User: How does a binder grip a surface where greasy side chains lie among charges of both signs? My target is a mucin-binding protein from Bombilactobacillus mellis, possibly a single domain of it, and my binder is a nanobody.

Target: MKTSETKSLIRTVNIHRPSGTIQTYRQPVVLVRTVYVNAVNGAKSYGSWSVGSWDAVPVPVITGYTASQAQVAAQQVTAQDSDQLLDIYYTKA

Starting nanobody: QVQLQESGGGLVQAGGSLRLSCAASGITISDYYVAWYRQTPGKQRERIAIILLSGTTKYVDSVKGRFTISRDDAKNTMYLQMNSLIPEDTAVYYCNLEDVLSEPLQEFWGRGTQVTVSS

Modelled complex:
């Protein structure tokens, strides 16, 4: 018998604009693997996890300010990765 | 029915400590990001501490090294240990659960507990 198992990972990017407005990007990825269940004894074995990605997130250039992080790069996501929370702030240049 | 109930707030002298608790009912906190927010009158509510699903914790700079967020999934309760309190920490503190995977985003809030730090 075959079933599937999922694992969800998310990168959240909060851009704290100088105006006080927070612009949020949520980038979920669902990874999946096959689960094989022995019909006689119920023992489980597992296929490989799928691989996903988080697309790059734009970080606006704001005149007179410096962002705490200039960019949020695209990233391949595997089952060994962890969810991420990025808070990007602006300071006067 | 989901309910979050904060406790442990009150009046404390500067330099003192408090431990806030947030007991959840009608929901299992282990599936959620858990966070503490605070709000002073006339200002926006600010997230000061959060635990991600991975267990990673994050803090705003103003509380780093003084505050520790934790959770006890067996007791369905989250905590905020607040040490070395200063008058600027005076605020209403709210616990928060966020289902980052829901569409639309679903979150739950406590009713808040007052913390007052005297100089």
């Amino acid at each position: 018998m075959k079933t599937s198992e999922t694992k969800s990972l998310i990168r959240t990017v909060n851009i704290h604009r100088p105006s006080g407005t927070i612009q949020t990007y949520r980038q979920p990825v669902v990874l999946v693997r096959t689960v094989y269940v022995n019909a006689v004894n119920g023992a489980k074995s597992y296929g490989s996890w799928s691989v996903g990605s988080w697309d790059a997130v734009p970080v606006p250039v704001i005149t007179g300010y410096t962002a705490s992080q200039a960019q949020v790069a695209a990233q391949q996501v595997t089952a060994q990765d962890s969810d991420q929370l990025l808070d990007i702030y602006y300071t006067k240049a | 029915q989901v309910q979050l109930q904060e406790s442990g707030g009150g009046l404390v002298q500067a330099g003192g400590s408090l431990r806030l608790s947030c007991a959840a009912s009608g929901i299992t906190i282990s599936d959620y990001y858990v966070a503490w927010y605070r709000q002073t009158p006339g200002k926006q509510r600010e997230r000061i501490a959060i635990i991600l699903l991975s267990g990673t914790t994050k803090y705003v700079d103003s509380v780093k090294g003084r505050f520790t967020i934790s959770r006890d999934d067996a007791k369905n309760t989250m905590y905020l240990q607040m040490n070395s309190l200063i008058p600027e920490d005076t605020a209403v503190y709210y616990c928060n659960l966020e289902d980052v995977l829901s569409e639309p985003l679903q979150e739950f809030w406590g009713r808040g507990t007052q913390v007052t730090v005297s100089s």

Expert: It has to cover the nonpolar groups while giving nearby charges polar partners. Here the target presents Ile10, Leu85, Arg26 and Asp87 on strands, and Asp83 on a loop. Every structure and outcome I describe is computed, and none is measured. Numbering runs sequentially along each chain, without an antibody scheme.

User: How is binding affected by Val100Lys in CDR3?

Expert: Negatively, by prediction. Val100 rests against the target's Ile10, and with lysine there is no reliable docked structure. A charge probably suits that greasy neighbor poorly, especially with the target's Arg26 nearby.

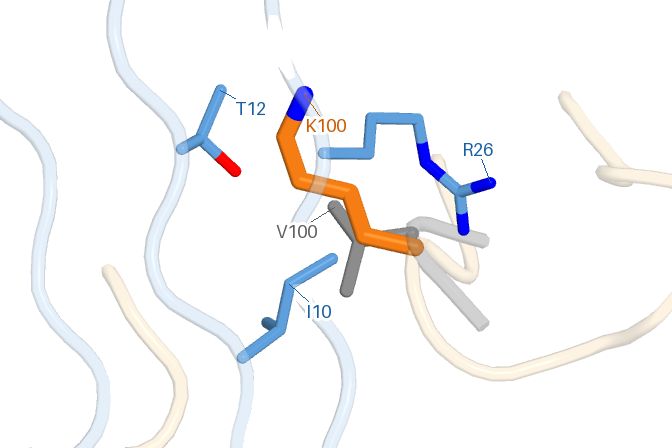
Val100Lys near target Ile10, Thr12 and Arg26, with the old side chain gray, the new one orange and target residues blue. Each close-up shows one of several predicted models, with close polar atoms joined by dashes; the text follows the consensus of the predictions, so the two can differ.

User: Would Ser54Val in CDR2 be preferred over the starting design?

Expert: No, the starting design is predicted to bind better. Ser54 hydrogen-bonds to the target's Asp83, while the valine design finds no convincing placement. Losing a hydroxyl beside a carboxylate is a plausible cause.

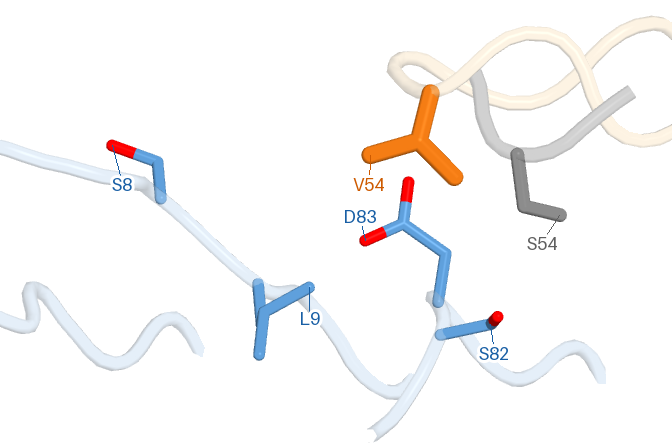
Ser54Val with target Ser8, Leu9, Ser82 and Asp83.

User: Evaluate the effect of Tyr33Trp in CDR1 on affinity.

Expert: Predicted affinity increases greatly, and this becomes the current lead. Tyrosine touches and hydrogen-bonds to the target's Asp83. Tryptophan does both and also reaches Ile10, Thr12 and Leu85, presumably because its larger indole spans the nonpolar patch while still offering a donor. CDR3 also gains contacts with the target's Arg26: backbone hydrogen bonds from Val100 and Ser102, and a salt bridge from Glu103.

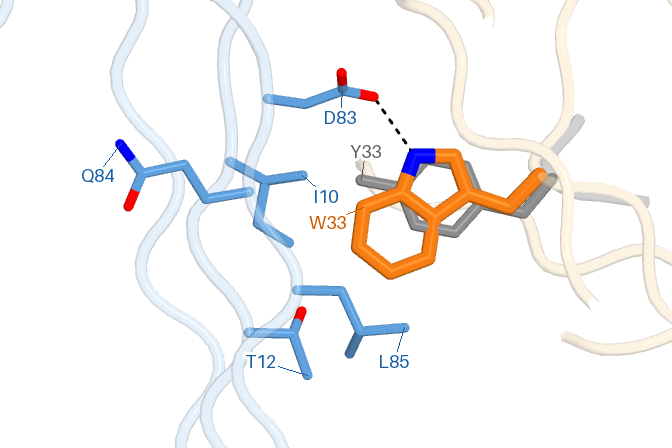
Tyr33Trp with target Ile10, Thr12, Asp83, Gln84 and Leu85.

User: Should adding Leu101Arg in CDR3 make binding worse than in the current lead?

Expert: Yes, it is predicted to be worse. Leucine lies against the target's Ser8. Arginine keeps that contact, hydrogen-bonds to the Ser8 backbone and forms a salt bridge with Asp83. But the binder's Leu52 loses contact with Asp83 and Gln84, and Leu53 loses its backbone hydrogen bond to Asp83. The new bridge seems to come at CDR2's expense.

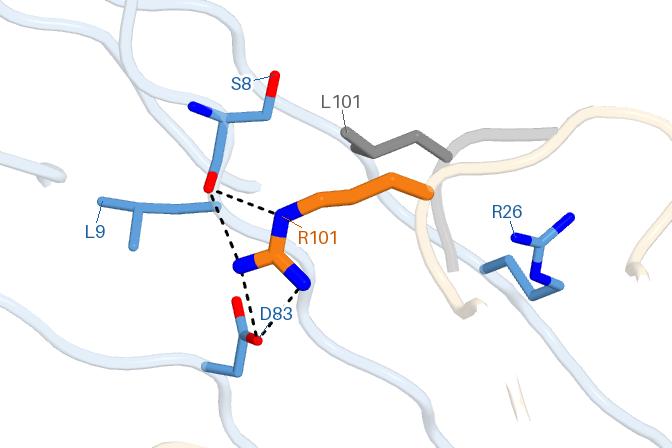
Leu101Arg with target Ser8, Leu9, Arg26 and Asp83.

User: How is binding affected by Leu52Ile/Lys58Arg/Ser102Ala, across CDR2 and CDR3?

Expert: Very negatively, in the prediction. Ile52 keeps leucine's contacts with target Asp83, Gln84 and Leu85. However, Arg58 only grazes Leu85, where lysine packs and hydrogen-bonds to the backbone, and Ala102 lacks serine's backbone bond to Arg26. The binder's Trp33 also slips off Ile10 and stops packing on Asp83. No one substitution can be singled out.

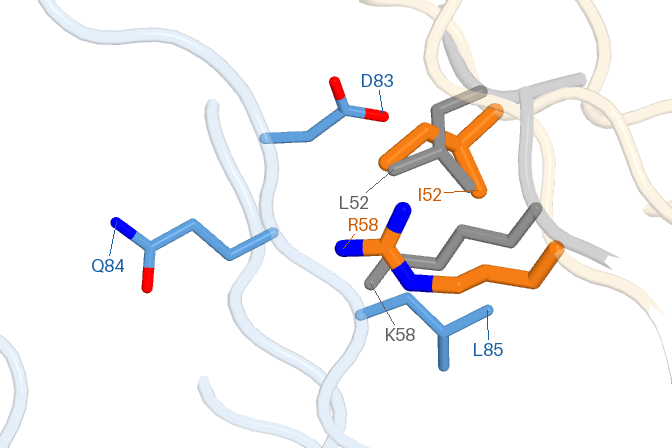
Leu52Ile and Lys58Arg with target Asp83, Gln84 and Leu85.

User: Would Leu53Asn/Leu101Arg/Ser102Gln, in the same loops, be preferred over the current lead?

Expert: Yes, it is predicted to bind better and takes over as lead, keeping Trp33. Arg101 retains leucine's contact with target Ser8 and adds a salt bridge to Asp83, while Gln102 preserves the backbone bond to Arg26. Asn53 only brushes Asp83, without leucine's backbone bond, and the binder's Ser54 loses its bonds there too. Since Leu101Arg alone is unfavorable, one or both companions appear to change how well arginine fits.

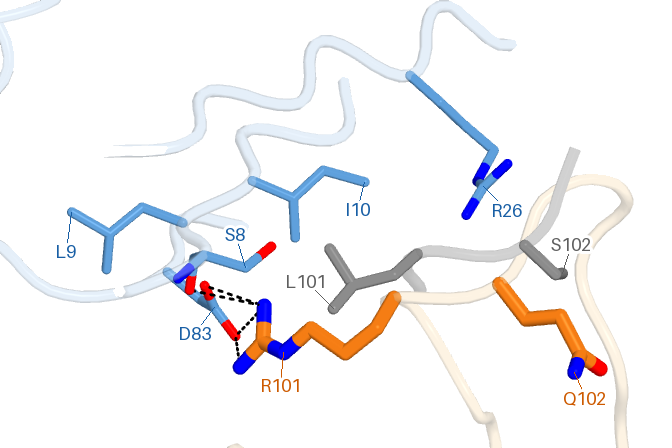
Leu101Arg and Ser102Gln with target Ser8, Leu9, Ile10, Arg26 and Asp83.

User: Evaluate the effect of Asn53Glu/Val100Tyr on affinity.

Expert: Predicted affinity decreases sharply. In the lead, Asn53 sits at the edge of the target's Asp83, and Val100 touches Ile10 and makes a backbone bond to Arg26. The new design has no dependable binding geometry. Glutamate could repel Asp83, or tyrosine could crowd the space by Ile10, but the two effects cannot be separated.

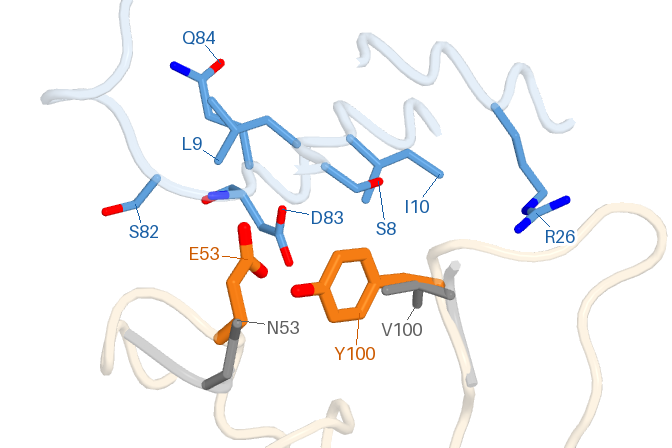
Val100Tyr and Asn53Glu overlaid on the earlier pose, with target Ser8, Ile10, Arg26 and Asp83 among the residues drawn.

User: Should Gln106Arg in CDR3 bind worse than the current lead?

Expert: No, it is expected to bind about the same, so the lead keeps glutamine. Neither side chain makes lasting contact with the target, which probably explains why the added charge matters so little.

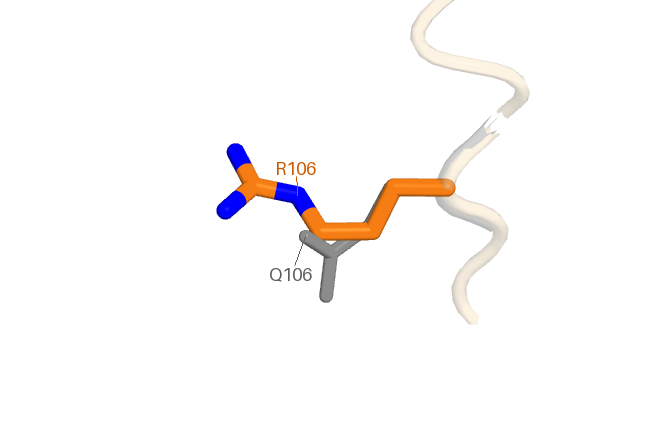
Gln106Arg, with no target residue close enough to draw.

User: How is binding affected by Leu52Pro in CDR2?

Expert: Negatively, and the predicted loss is large. Leu52 lies along target Asp83, Gln84 and Leu85, whereas the proline design has no credible bound arrangement. Proline offers less reach and constrains the backbone, so it may both remove packing and distort the loop.

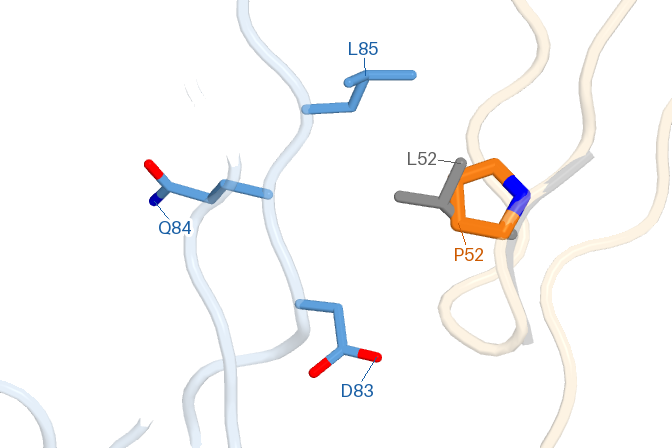
Leu52Pro overlaid on the earlier pose, with target Asp83, Gln84 and Leu85.

User: Would Leu52Asp/Asp99Gly/Val100Thr be preferred over the current lead?

Expert: No, the lead is predicted to bind far better. The nanobody docks differently, and none of the new residues holds a steady contact. Gone are Leu52's packing along target Asp83 to Leu85, Asp99's faint touch on Arg26, and Val100's contacts with Ile10 and Arg26. Making nonpolar contact residues polar is a likely cause, though glycine may also loosen CDR3.

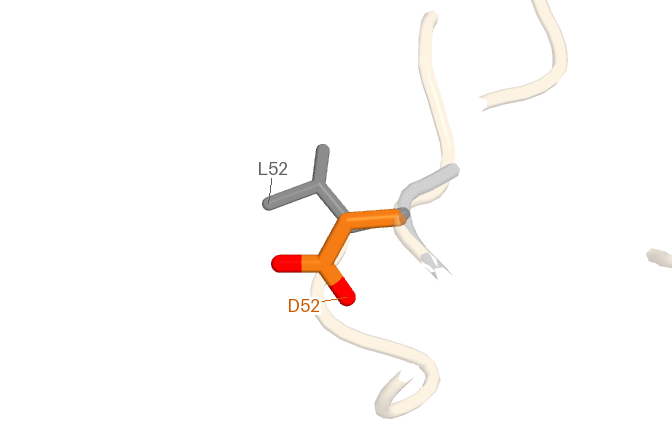
Leu52Asp with the old binder overlaid on the new pose, and no target residue near enough to draw.

User: Evaluate the effect of Tyr32Phe/Glu98Gln, in CDR1 and CDR3, on affinity.

Expert: Predicted affinity increases, and both substitutions join the current lead. Neither position steadily touches the target before or after; Glu98's salt bridge to target Arg26 in the starting design is already absent. Removing a hydroxyl and a charge might help the loops settle, but the contacts do not explain the gain or assign it to either change.

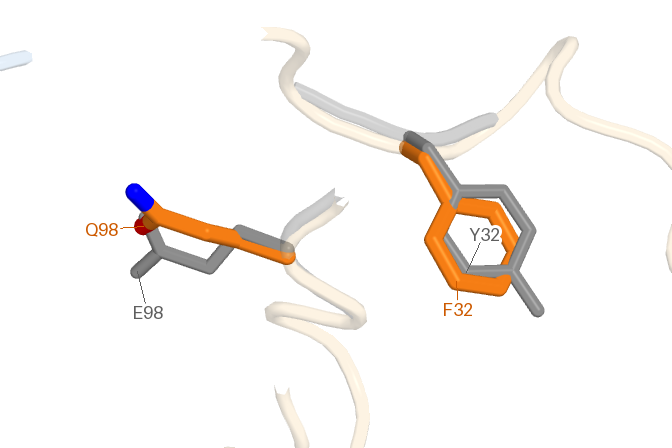
Glu98Gln and Tyr32Phe, with no target residue within drawing range.

User: Should Trp33Val/Val100Ile/Leu105Thr bind worse than the current lead?

Expert: Yes, far worse by prediction, with no trustworthy pose. In the lead, Trp33 spreads from target Ile10 and Thr12 to Leu85 and bonds to Asp83, Val100 meets Ile10 and Arg26, and Leu105 in CDR3 leans on Arg26. Valine has neither the indole's area nor its donor, making it a natural suspect, although the other changes may contribute.

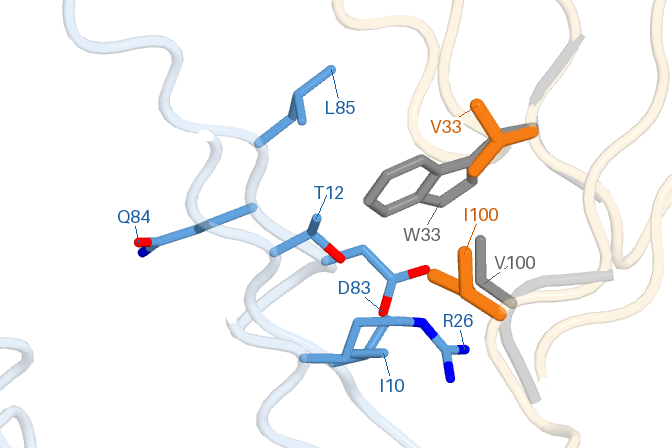
Trp33Val and Val100Ile overlaid on the earlier pose, with target residues including Ile10, Thr12, Arg26, Asp83 and Leu85.

User: How is binding affected by Trp33Arg/Arg101Tyr?

Expert: The predicted effect is strongly negative. Arg33 offers just a hydrogen bond to target Thr12 in place of tryptophan's broad coverage. Tyr101 packs along Ser8, Leu9 and Ile10 and hydrogen-bonds to Asp83 and the Ser8 backbone, but gives up arginine's salt bridge. The binder's Lys58 also loses the salt bridge it has with Asp87 in the lead. Tyrosine's added contacts apparently cannot offset these losses.

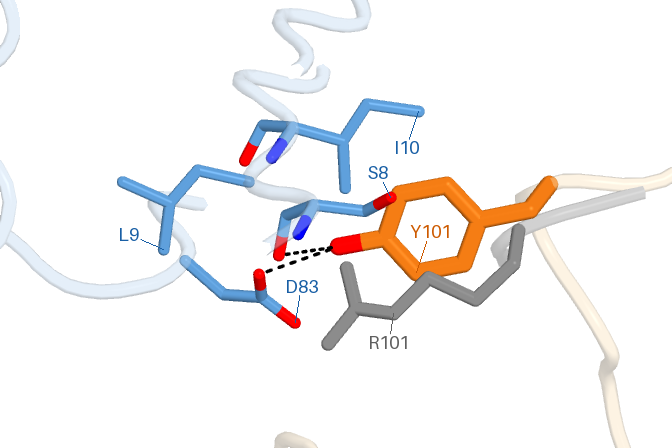
Arg101Tyr with target Ser8, Leu9, Ile10 and Asp83.

User: Would Ile50Val/Ser54His/Leu105Ile be preferred over the current lead?

Expert: No, the lead is expected to bind much better. There, Ile50 in CDR2 presses on target Leu85, Ser54 skims Ser82 and Leu105 rests on Arg26. The altered design cannot be placed with confidence. A shorter residue at 50, a bulkier one at 54 or different branching at 105 could each spoil the fit.

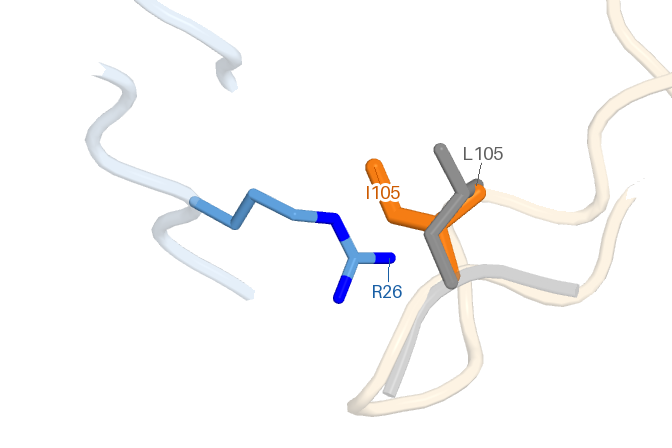
Leu105Ile overlaid on the earlier pose, with target Arg26.

User: Evaluate the effect of Asn53Leu, which restores the starting residue, on affinity.

Expert: Predicted affinity decreases steeply. Both side chains make only glancing contact with target Asp83, but with leucine the binder's Leu52 loses its packing on Asp83 and Lys58 loses its bridge to Asp87. This isolates asparagine as valuable in the current lead, perhaps because it helps position CDR2.

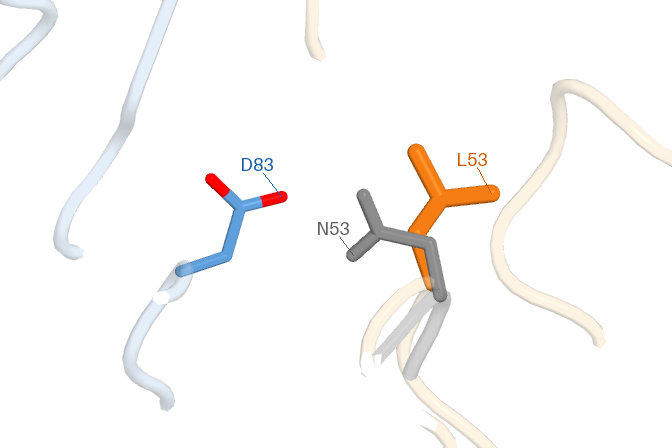
Asn53Leu with target Asp83.

User: Should Leu52Phe bind worse than the current lead?

Expert: Yes, it is predicted to be far worse. Leucine's packing along target Asp83, Gln84 and Leu85 gives way to no well-defined complex. Phenylalanine is also hydrophobic, so this result and the proline one suggest that the position depends on size and shape as well.

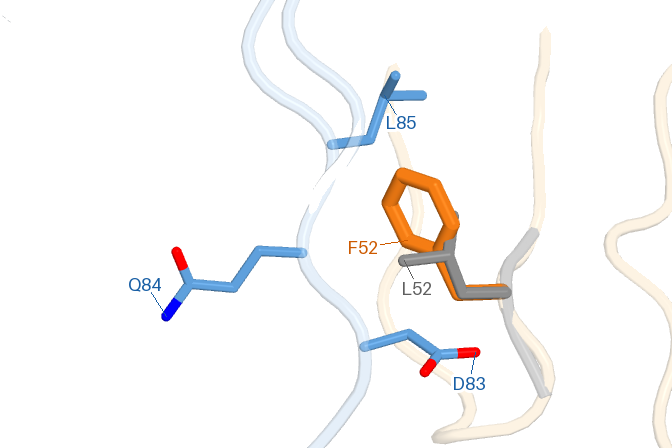
Leu52Phe overlaid on the earlier pose, with target Asp83, Gln84 and Leu85.

User: How is binding affected by Asn53Ile?

Expert: Negatively, according to the prediction, so asparagine stays. Isoleucine, like asparagine, hardly meets target Asp83, yet the binder's Leu52 loses contact with Gln84 and Lys58 again loses Asp87. As with leucine, a greasy residue here seems to disturb its CDR2 neighbors.

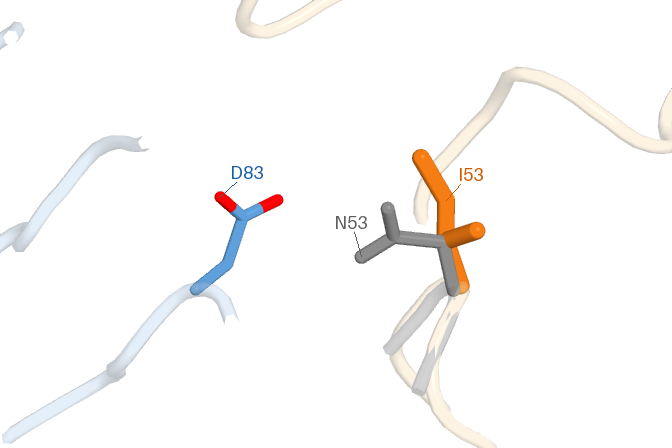
Asn53Ile with target Asp83.

User: Which design is best overall, and what does this target want from a binder?

Expert: The best carries Tyr32Phe/Tyr33Trp/Leu53Asn/Glu98Gln/Leu101Arg/Ser102Gln. It is predicted to bind far better than the start, with a confidently modelled interface.

Its sequence: QVQLQESGGGLVQAGGSLRLSCAASGITISDFWVAWYRQTPGKQRERIAIILNSGTTKYVDSVKGRFTISRDDAKNTMYLQMNSLIPEDTAVYYCNLQDVRQEPLQEFWGRGTQVTVSS

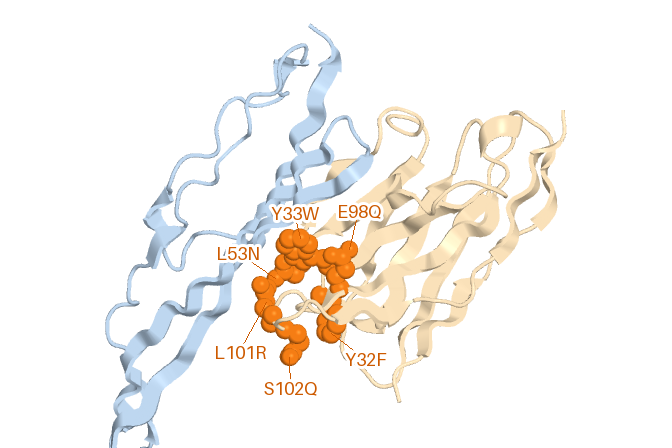
The whole final complex, with the target pale blue, the binder pale orange and side chains that differ from the start as orange spheres.

The predictions favor a nonpolar center with matched charges around it. At binder position 33 they favor tryptophan, which covers target Ile10, Thr12 and Leu85 while bonding to Asp83. Beside it, modestly sized aliphatic residues complete the packing: Leu52 along Asp83 to Leu85, Ile50 on Leu85 and Val100 on Ile10.

At the rim, the binder's framework Arg47 and its Lys58 pair with target Asp87, and Lys58 also bonds to the Leu85 backbone. Arg101 pairs with Asp83, but is favored only in the company of Asn53 and Gln102. The target's Arg26 takes a salt bridge from Glu103, backbone bonds at 100 and 102, and packing from Leu105. Phe32 and Gln98 are favored as a pair, for unclear reasons.

The predictions disfavor lysine at 100, proline or phenylalanine at 52, valine at 54 in the starting design, and leucine or isoleucine in place of Asn53. Designs that give up Trp33 also fare badly, though each has other changes. Above all, they favor new contacts that leave the existing CDR2 packing intact.